# Side-chain swaps in a minibinder against an AhpD family protein

The site considered here posed a mixed chemical problem: its helices presented tryptophans and aliphatic side chains, which favor burial, beside arginines and a lysine, whose charged tips need water or polar partners. It belongs to an alkylhydroperoxidase AhpD family core domain-containing protein from Burkholderiales, the target of a 93-residue minibinder.

Target sequence: MLDWIARRQMAAFEKKYGYDMGYARDLLRFSKPAFWKFARLMPLGQHREGVPKAAWHAAKIVGARSEDCGPCVQLVVDMAREDGVPDAVVRAVLRDDVAALDADTALACRYARAVVARDAQALVLRDEVVQRFGPPALASLALALTASRMFPMVKAALGHGHACLRVKVGNEVVAPVPMQNAAHARPA

Starting binder sequence: SAAEYQDEFEMKRFQMQVLINGYREALDEYDDAVAAGKNPGDFLVTKAEIQQGLKDAKDALKNSRGMTLAQLKAALERAAKTVMDQTLRLHAN

Co-folded model of the target and the binder:
């Protein structure tokens, strides 16, 4: 059976990133078909086409932060650093310090935040992404943002821990600025 | 339905890729254990067994487009024989 390989891969992931996979082990225990459907979604968060690396990772960081999952934000930060995004860029994204970002990364951050907040500016920023990088880049940013939100949402729905207080970036610990999440906003 | 059949088919192909990744990691762990001074004679599996599992899984995935769903399921079961569970115990020794 494939349960043992799934458990082995989760353990390896925990060892590599220091990220608790207890929620995914629960899902496997609750329903093998549900687990495999969930696992099949991993490629959604891995598609980068036509968008600069730092901009793409910035959208993931914004997405994970918007769901207020500290371990999830730490995971996407560690992955961005592993992929070569400079620590200063990662810290600036976490701090929402747009002035410290190059234009490409700043646009991705603004786009991702506007989408999460359901801000009317999302339409304008979507057009700017297409004009600057092209349609495949927009698809890549949309999937990166969405995937980085979906995994924390499933984790929270399964009753596993969250709350984003501190994130380690290299030698420095950063307290990410609060984010408005439209899904958590009060109805009008 | 044809959509449900194709979805299950692609799920089995995905599971085969996960198995391939697992066998590659098992080979790396085997080589690391030997490099760290562990005796291969003490392992529950041989390197050749891991290599054969990897080859079987890769061949099955490569040929999967010519298989029925039943054939693909059987190939996945054959490639996933319990050698992998035993390789997880390499580091318990």
């Amino acid at each position: 059976m494939l349960d043992w390989i799934a458990r082995r891969q989760m353990a390896a992931f925990e060892k590599k990133y220091g990220y608790d996979m207890g929620y995914a082990r629960d899902l496997l225990r609750f329903s093998k078909p549900a687990f495999w459907k969930f696992a099949r979604l991993m490629p959604l968060g891995q598609h980068r086409e036509g968008v600069p690396k730092a901009a793409w990772h910035a959208a993931k960081i914004v997405g994970a932060r918007s769901e207020d999952c500290g371990p999830c934000v730490q995971l996407v930060v560690d992955m961005a650093r592993e992929d070569g995004v400079p620590d200063a860029v990662v810290r600036a994204v976490l701090r929402d310090d747009v002035a410290a970002l190059d234009a490409d990364t700043a646009l991705a951050c603004r786009y991702a935040r506007a989408v999460v907040a359901r801000d009317a500016q999302a339409l304008v920023l979507r057009d700017e992404v297409v004009q600057r990088f092209g349609p495949p880049a927009l698809a890549s940013l949309a999937l990166a943002l969405t995937a980085s939100r979906m995994f924390p949402m499933v984790k929270a729905a399964l009753g596993h821990g969250h709350a984003c207080l501190r994130v380690k970036v290299g030698n420095e610990v950063v307290a990410p600025v609060p984010m408005q999440n439209a899904a958590h906003a009060r109805p009008a | 339905s044809a959509a449900e059949y194709q979805d299950e088919f692609e799920m089995k192909r995905f599971q085969m890729q996960v198995l391939i990744n697992g066998y590659r990691e098992a080979l790396d762990e085997y080589d690391d254990a030997v490099a760290a001074g562990k005796n291969p004679g003490d392992f529950l599996v041989t390197k050749a067994e891991i290599q054969q599992g990897l080859k079987d899984a890769k061949d099955a995935l490569k040929n999967s487009r010519g298989m029925t769903l039943a054939q693909l399921k059987a190939a996945l079961e054959r490639a996933a024989k319990t050698v992998m569970d035993q390789t997880l115990r390499l580091h318990a020794n």

All statements about binding rest on computed assessments of predicted structures, with nothing measured. Each round made one swap in the template, meaning the best design up to that point, and was judged against it.

In the starting model, binder helix 1 laid M11, F14, Q15 and V18 around target W36 and set L19 against target I5. Binder D7 and E29 formed salt bridges with target R40 and R8, respectively. From binder helix 3, L76 met target L2, M84 met target W4, and L88 lay against target W4 and R8.

## Polar positions at the periphery

Round 1 introduced D85->E in helix 3, and the variant ranked far higher. Neither aspartate nor the longer glutamate held a steady contact with the target. Elsewhere, binder L19 gained contact with target L2 and binder V83 with target I5, while binder L76 left L2. The nonpolar surfaces may have settled differently, but no direct contact explained the gain. This variant became the template.

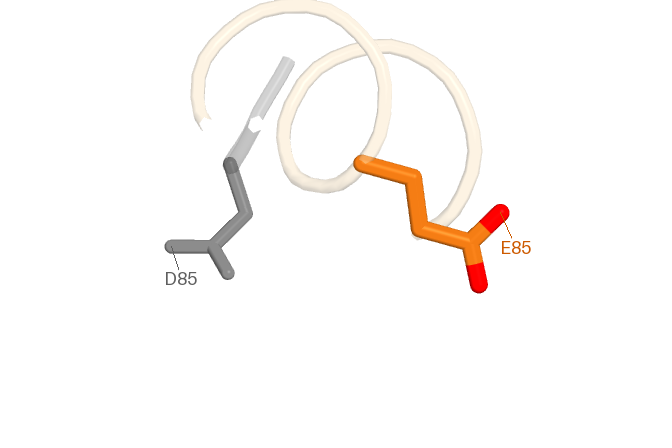
Binder swap D85->E, with the old side chain in gray laid onto the new pose and the new one in orange; target residues, blue in close-ups, are too distant to be drawn. Here and below, any dashes link polar atoms that lie close in one sampled model; a bond that most other predictions lack is treated as absent in the text.

In round 2, K81->Y in helix 3 was predicted to be neutral. Tyrosine rested against target M1 as lysine had, suggesting that a ring offered this loop residue no more than the lysine's methylene chain did. The template kept K81.

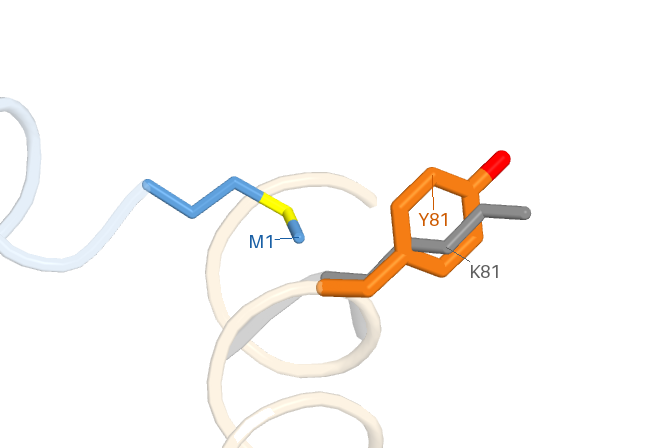
Binder swap K81->Y beside target M1.

The helix 1 swap E10->Q, in round 3, left the ranking essentially unchanged. Both side chains only grazed target R40, so the negative charge that was removed had probably contributed little. E10 was retained.

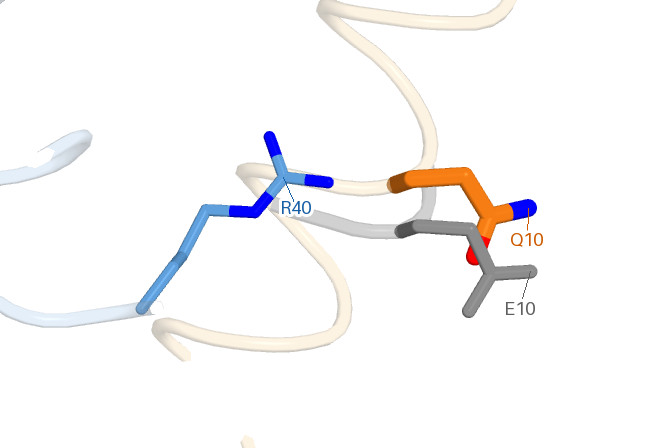
Binder swap E10->Q near target R40.

## The surfaces around target W4 and W36

Round 4 tested L88->F in helix 3, which was predicted to destabilize the complex strongly. Leucine had contacted target W4 in the template, and phenylalanine reached both W4 and R8. However, binder V18 lost a backbone hydrogen bond to target Q9, and binder L19 and V83 parted from target L2 and I5, although binder L76 regained L2. The larger, rigid ring may have shifted the binder at the expense of distant contacts.

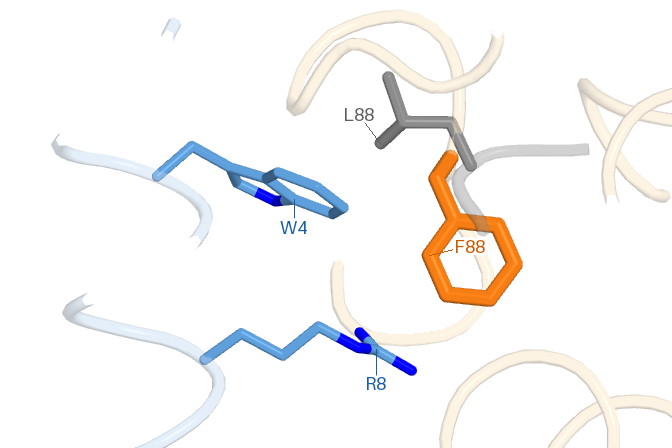
Binder swap L88->F with target W4 and R8.

With F14->I in round 5, predicted affinity was far lower. The helix 1 phenylalanine had spanned target W36, A39 and R40, whereas isoleucine kept only A39 and R40, apparently too short to reach the indole. Binder E25 also gained contact with target A12, and binder H91 lost a hydrogen bond to target R8.

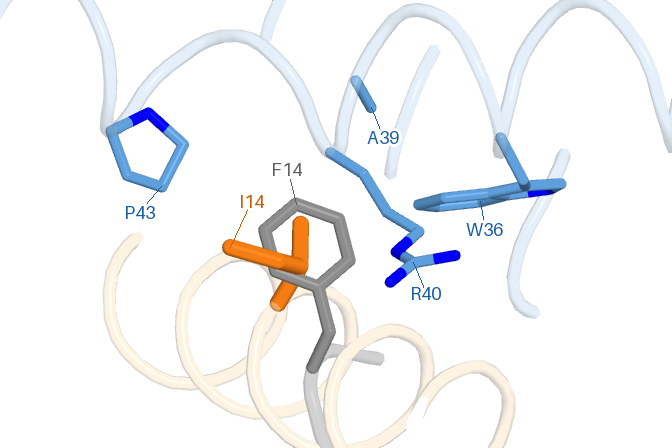
Binder swap F14->I among target W36, A39, R40 and P43.

In round 6, T87->W in helix 3 came out level with the template and was not adopted. Tryptophan lay against target W4 and R8, as threonine had. Binder L76 gained target L2, but binder K81, V83 and L88 lost target M1, I5 and W4, respectively. The added bulk seemed to redistribute packing without a net benefit.

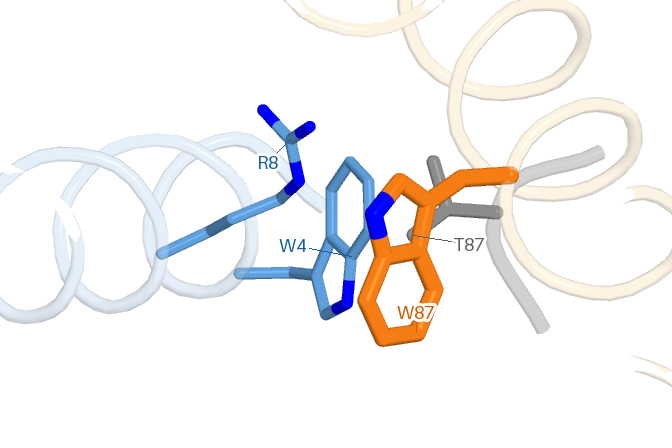
Binder swap T87->W with target W4 and R8.

## Target M1, L2 and the neighboring W36

Round 7 made the helix 1 swap Q15->Y, which came out far behind in the prediction. Tyrosine preserved the glutamine's contacts with target L2 and W36, yet binder V83 separated from target I5 and binder L88 from target W4. One reading is that the ring took up too much room and disturbed the seating of helix 3.

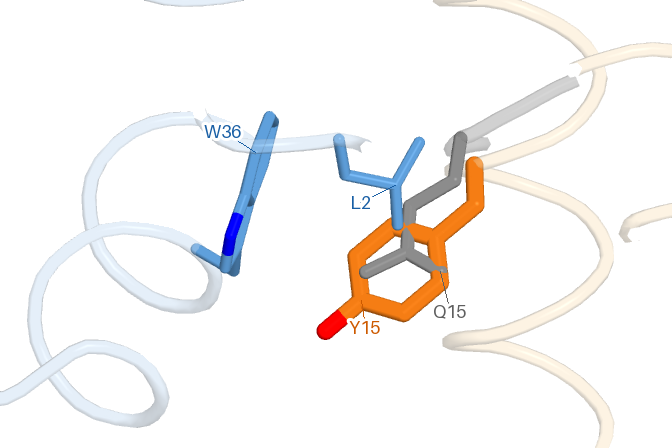
Binder swap Q15->Y with target L2 and W36.

The charge reversal E77->K in helix 3 was predicted to be neutral in round 8 and was not kept. Either residue merely brushed target M1. Target R8 exchanged its hydrogen bond with binder H91 for a salt bridge with binder E25, changes that may have offset each other.

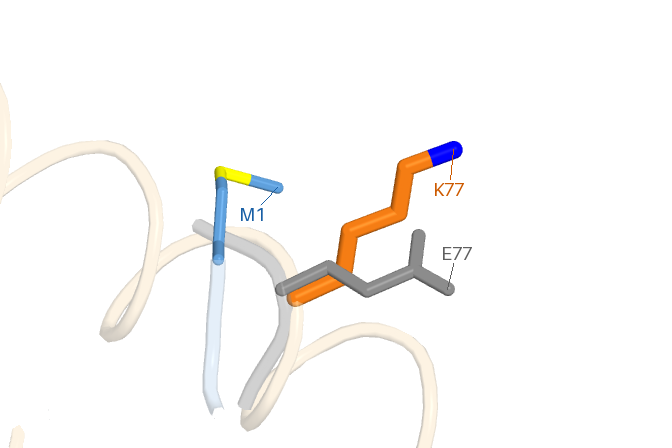
Binder swap E77->K near target M1.

In round 9, Q15->N ranked lower than the template. Asparagine carries the same amide on a chain one methylene shorter, and it still met target L2 but no longer W36. Taken with the tyrosine result, this suggested that the position needed enough length to reach both residues without the bulk of a ring.

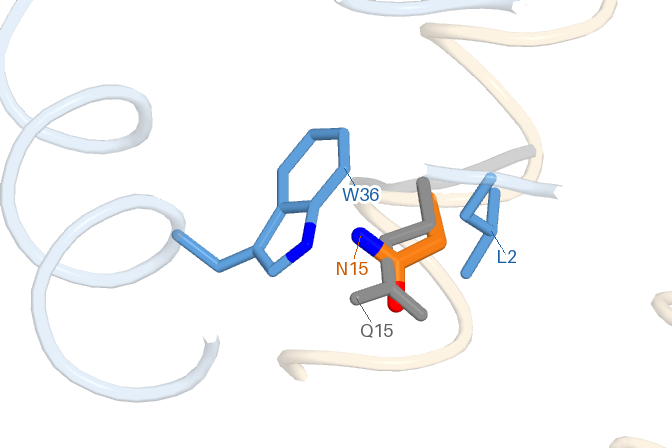
Binder swap Q15->N with target L2 and W36.

Round 10 tested E77->A, and predicted affinity was about the same. The glutamate's marginal contact with target M1 disappeared. Since acidic, basic and small side chains ranked alike, this position probably contributed little to the interface. The template still carried only D85->E.

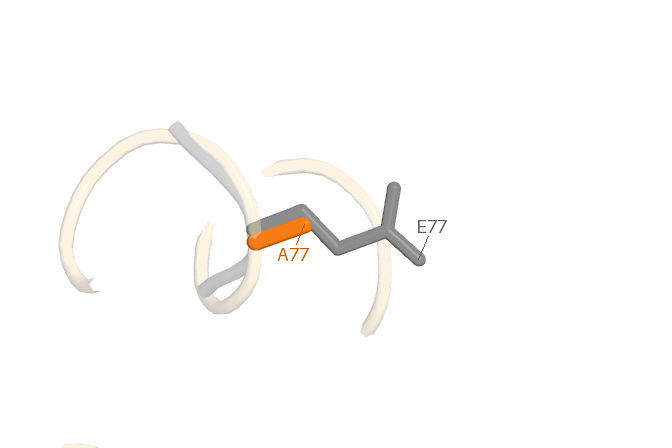
Binder swap E77->A, with no target residue near enough to be drawn.

## Polar partners of target R8 and R40

In round 11, E25->Q in helix 1 was predicted to stabilize the complex. Glutamate had only skimmed target Q9 and A12, whereas glutamine lay against target R8 and formed a hydrogen bond with its backbone. An amide can donate a hydrogen bond to a backbone carbonyl, which a carboxylate cannot, and this plausibly outweighed the loss of the bond between binder H91 and R8. Q25 joined E85 in the template.

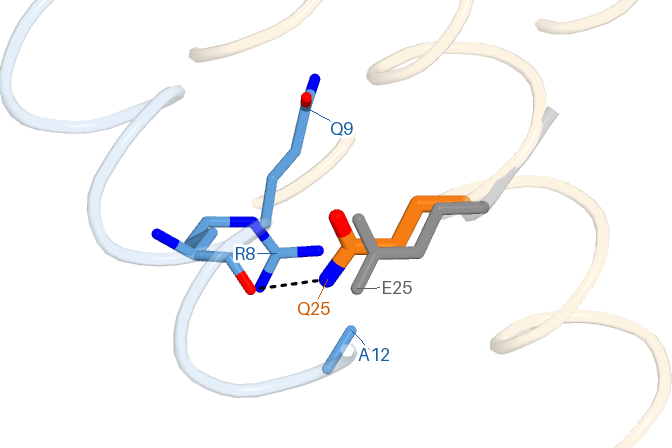
Binder swap E25->Q with target R8, Q9 and A12.

Round 12 lengthened a helix 1 acid through D7->E, with no appreciable change in rank. The aspartate's salt bridge to target R40 gave way to glancing contacts with target K37 and R40. The bridge may have been worth little, as is common for ion pairs exposed to water. D7 stayed in place.

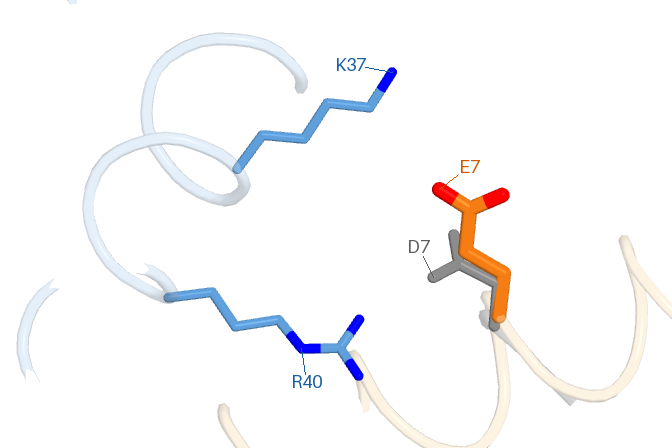
Binder swap D7->E near target K37 and R40.

The helix 1 swap E29->Y, in round 13, was predicted to be deleterious. Glutamate had formed a salt bridge with target R8, while tyrosine found no lasting partner. Binder H91 recovered its hydrogen bond to R8, evidently without making up the difference. This ion pair therefore appeared to matter more than the one at target R40.

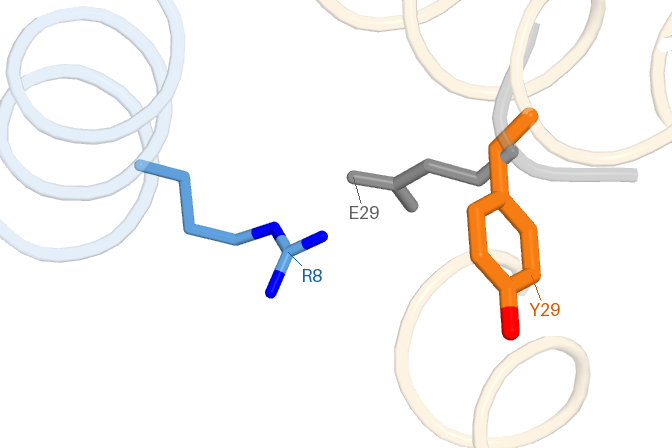
Binder swap E29->Y beside target R8.

## Packing along binder helices 1 and 3

Round 14 introduced F14->W, and predicted affinity was lower. Tryptophan kept target A39 and R40 and extended to P43, but gave up the phenylalanine's contact with W36. Binder Q25 additionally met target Q9. Aromatic character alone thus seemed insufficient when the ring did not lie against W36.

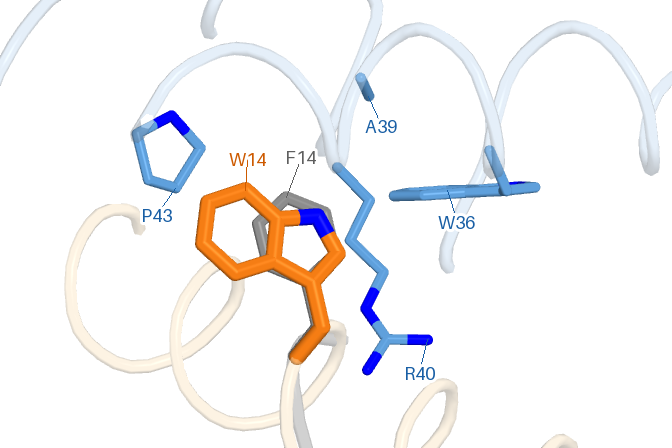
Binder swap F14->W among target W36, A39, R40 and P43.

In round 15, F14->I was applied to the template containing Q25 and ranked lower, by a smaller margin than in round 5. Isoleucine again retained target A39 and R40 and lost W36. That loss was shared by the smaller and the larger replacement, making it the likeliest reason that phenylalanine was preferred.

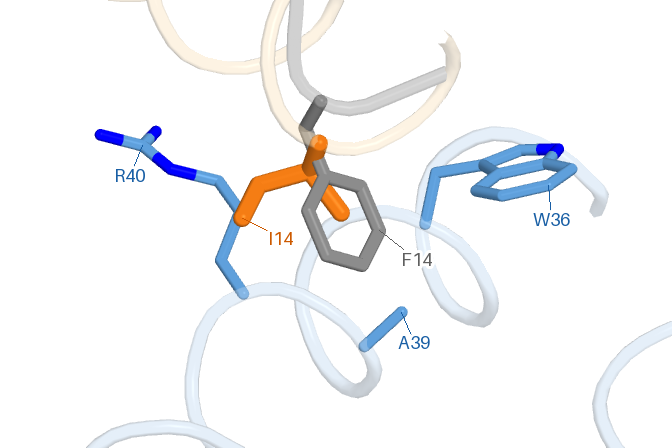
Binder swap F14->I with target W36, A39 and R40.

Round 16 revisited T87->W on the same template, where it came out behind in the prediction. Both residues contacted target W4 and R8, and binder L88 again lost W4. The swap had been neutral in round 6, so the indole may have been harder to accommodate once binder Q25 also lay against R8, although the contacts did not establish this.

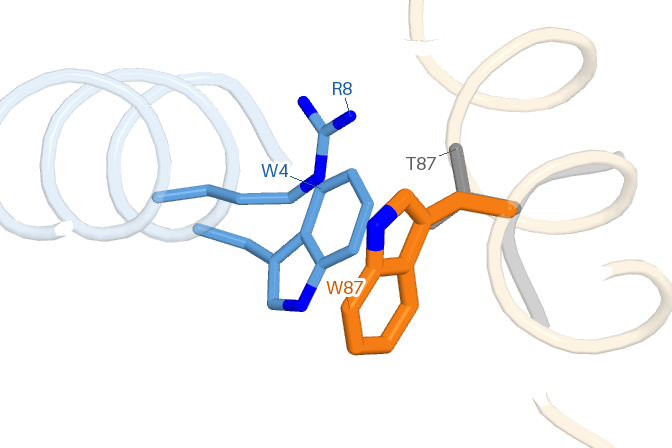
Binder swap T87->W beside target W4 and R8.

In round 17, M11->W in helix 1 was predicted to be strongly deleterious. Methionine had fitted against target W36, K37 and R40. Tryptophan lost K37, and binder Q15 lost W36, while binder Q25 gained target A12. A flexible chain probably followed this surface better than a broad indole and left room for its neighbor one helical turn away.

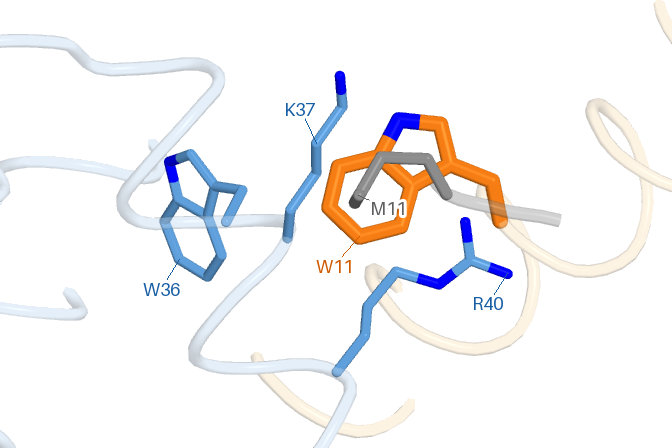
Binder swap M11->W with target W36, K37 and R40.

Round 18 made the helix 1 swap L19->V, which was predicted to be beneficial. Leucine had pressed against target L2 and I5, whereas valine made only faint contact with them, and binder L76 returned to L2. The smaller side chain may have let helix 3 settle more favorably, since its own reduced contacts did not explain the gain. V19 was carried forward.

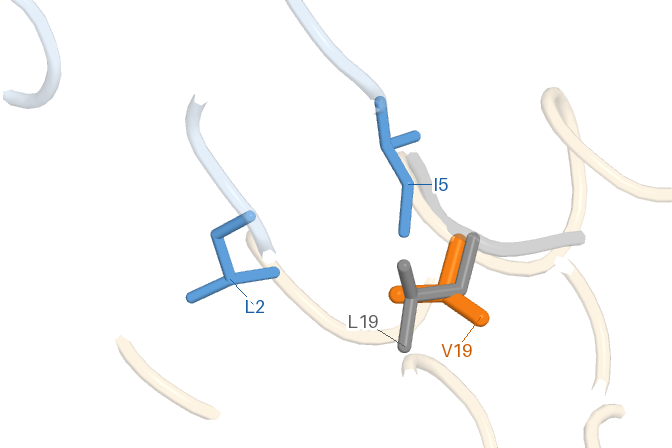
Binder swap L19->V with target L2 and I5.

## The interface as a whole

The best design of the series combined D85->E, E25->Q and L19->V. It ranked far higher than the start, and its interface was predicted with confidence.

Final binder sequence: SAAEYQDEFEMKRFQMQVVINGYRQALDEYDDAVAAGKNPGDFLVTKAEIQQGLKDAKDALKNSRGMTLAQLKAALERAAKTVMEQTLRLHAN

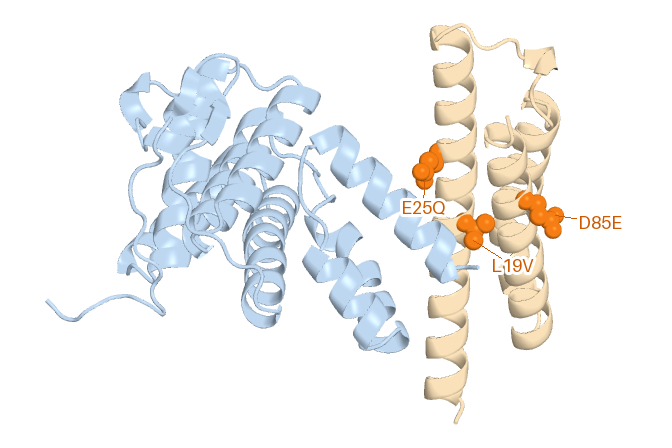
The final complex, with the target in pale blue, the binder in pale orange and the side chains that differ from the start as orange spheres.

Around target W36, the predictions favored a close fit from binder helix 1: flexible methionine at position 11, phenylalanine at 14 and glutamine at 15. Binder V18, which was never varied, also met W36 and made a backbone hydrogen bond to target Q9. At target R8, they favored an amide at binder position 25 to engage the backbone and an acid at 29 to pair with the charge.

Binder helix 3 covered target M1, L2, W4 and I5 through L76, K81, V83, M84, T87 and L88. Here the predictions favored keeping threonine at 87 and leucine at 88, together with the smaller valine at helix 1 position 19 and, for unclear reasons, glutamate at 85. Binder positions 7, 10, 77 and 81 tolerated the swaps tried. The changes to avoid, according to the predictions, were those that gave up contact with target W36, removed the salt bridge to target R8, or placed bulky aromatic rings at binder positions 11, 15, 87 or 88.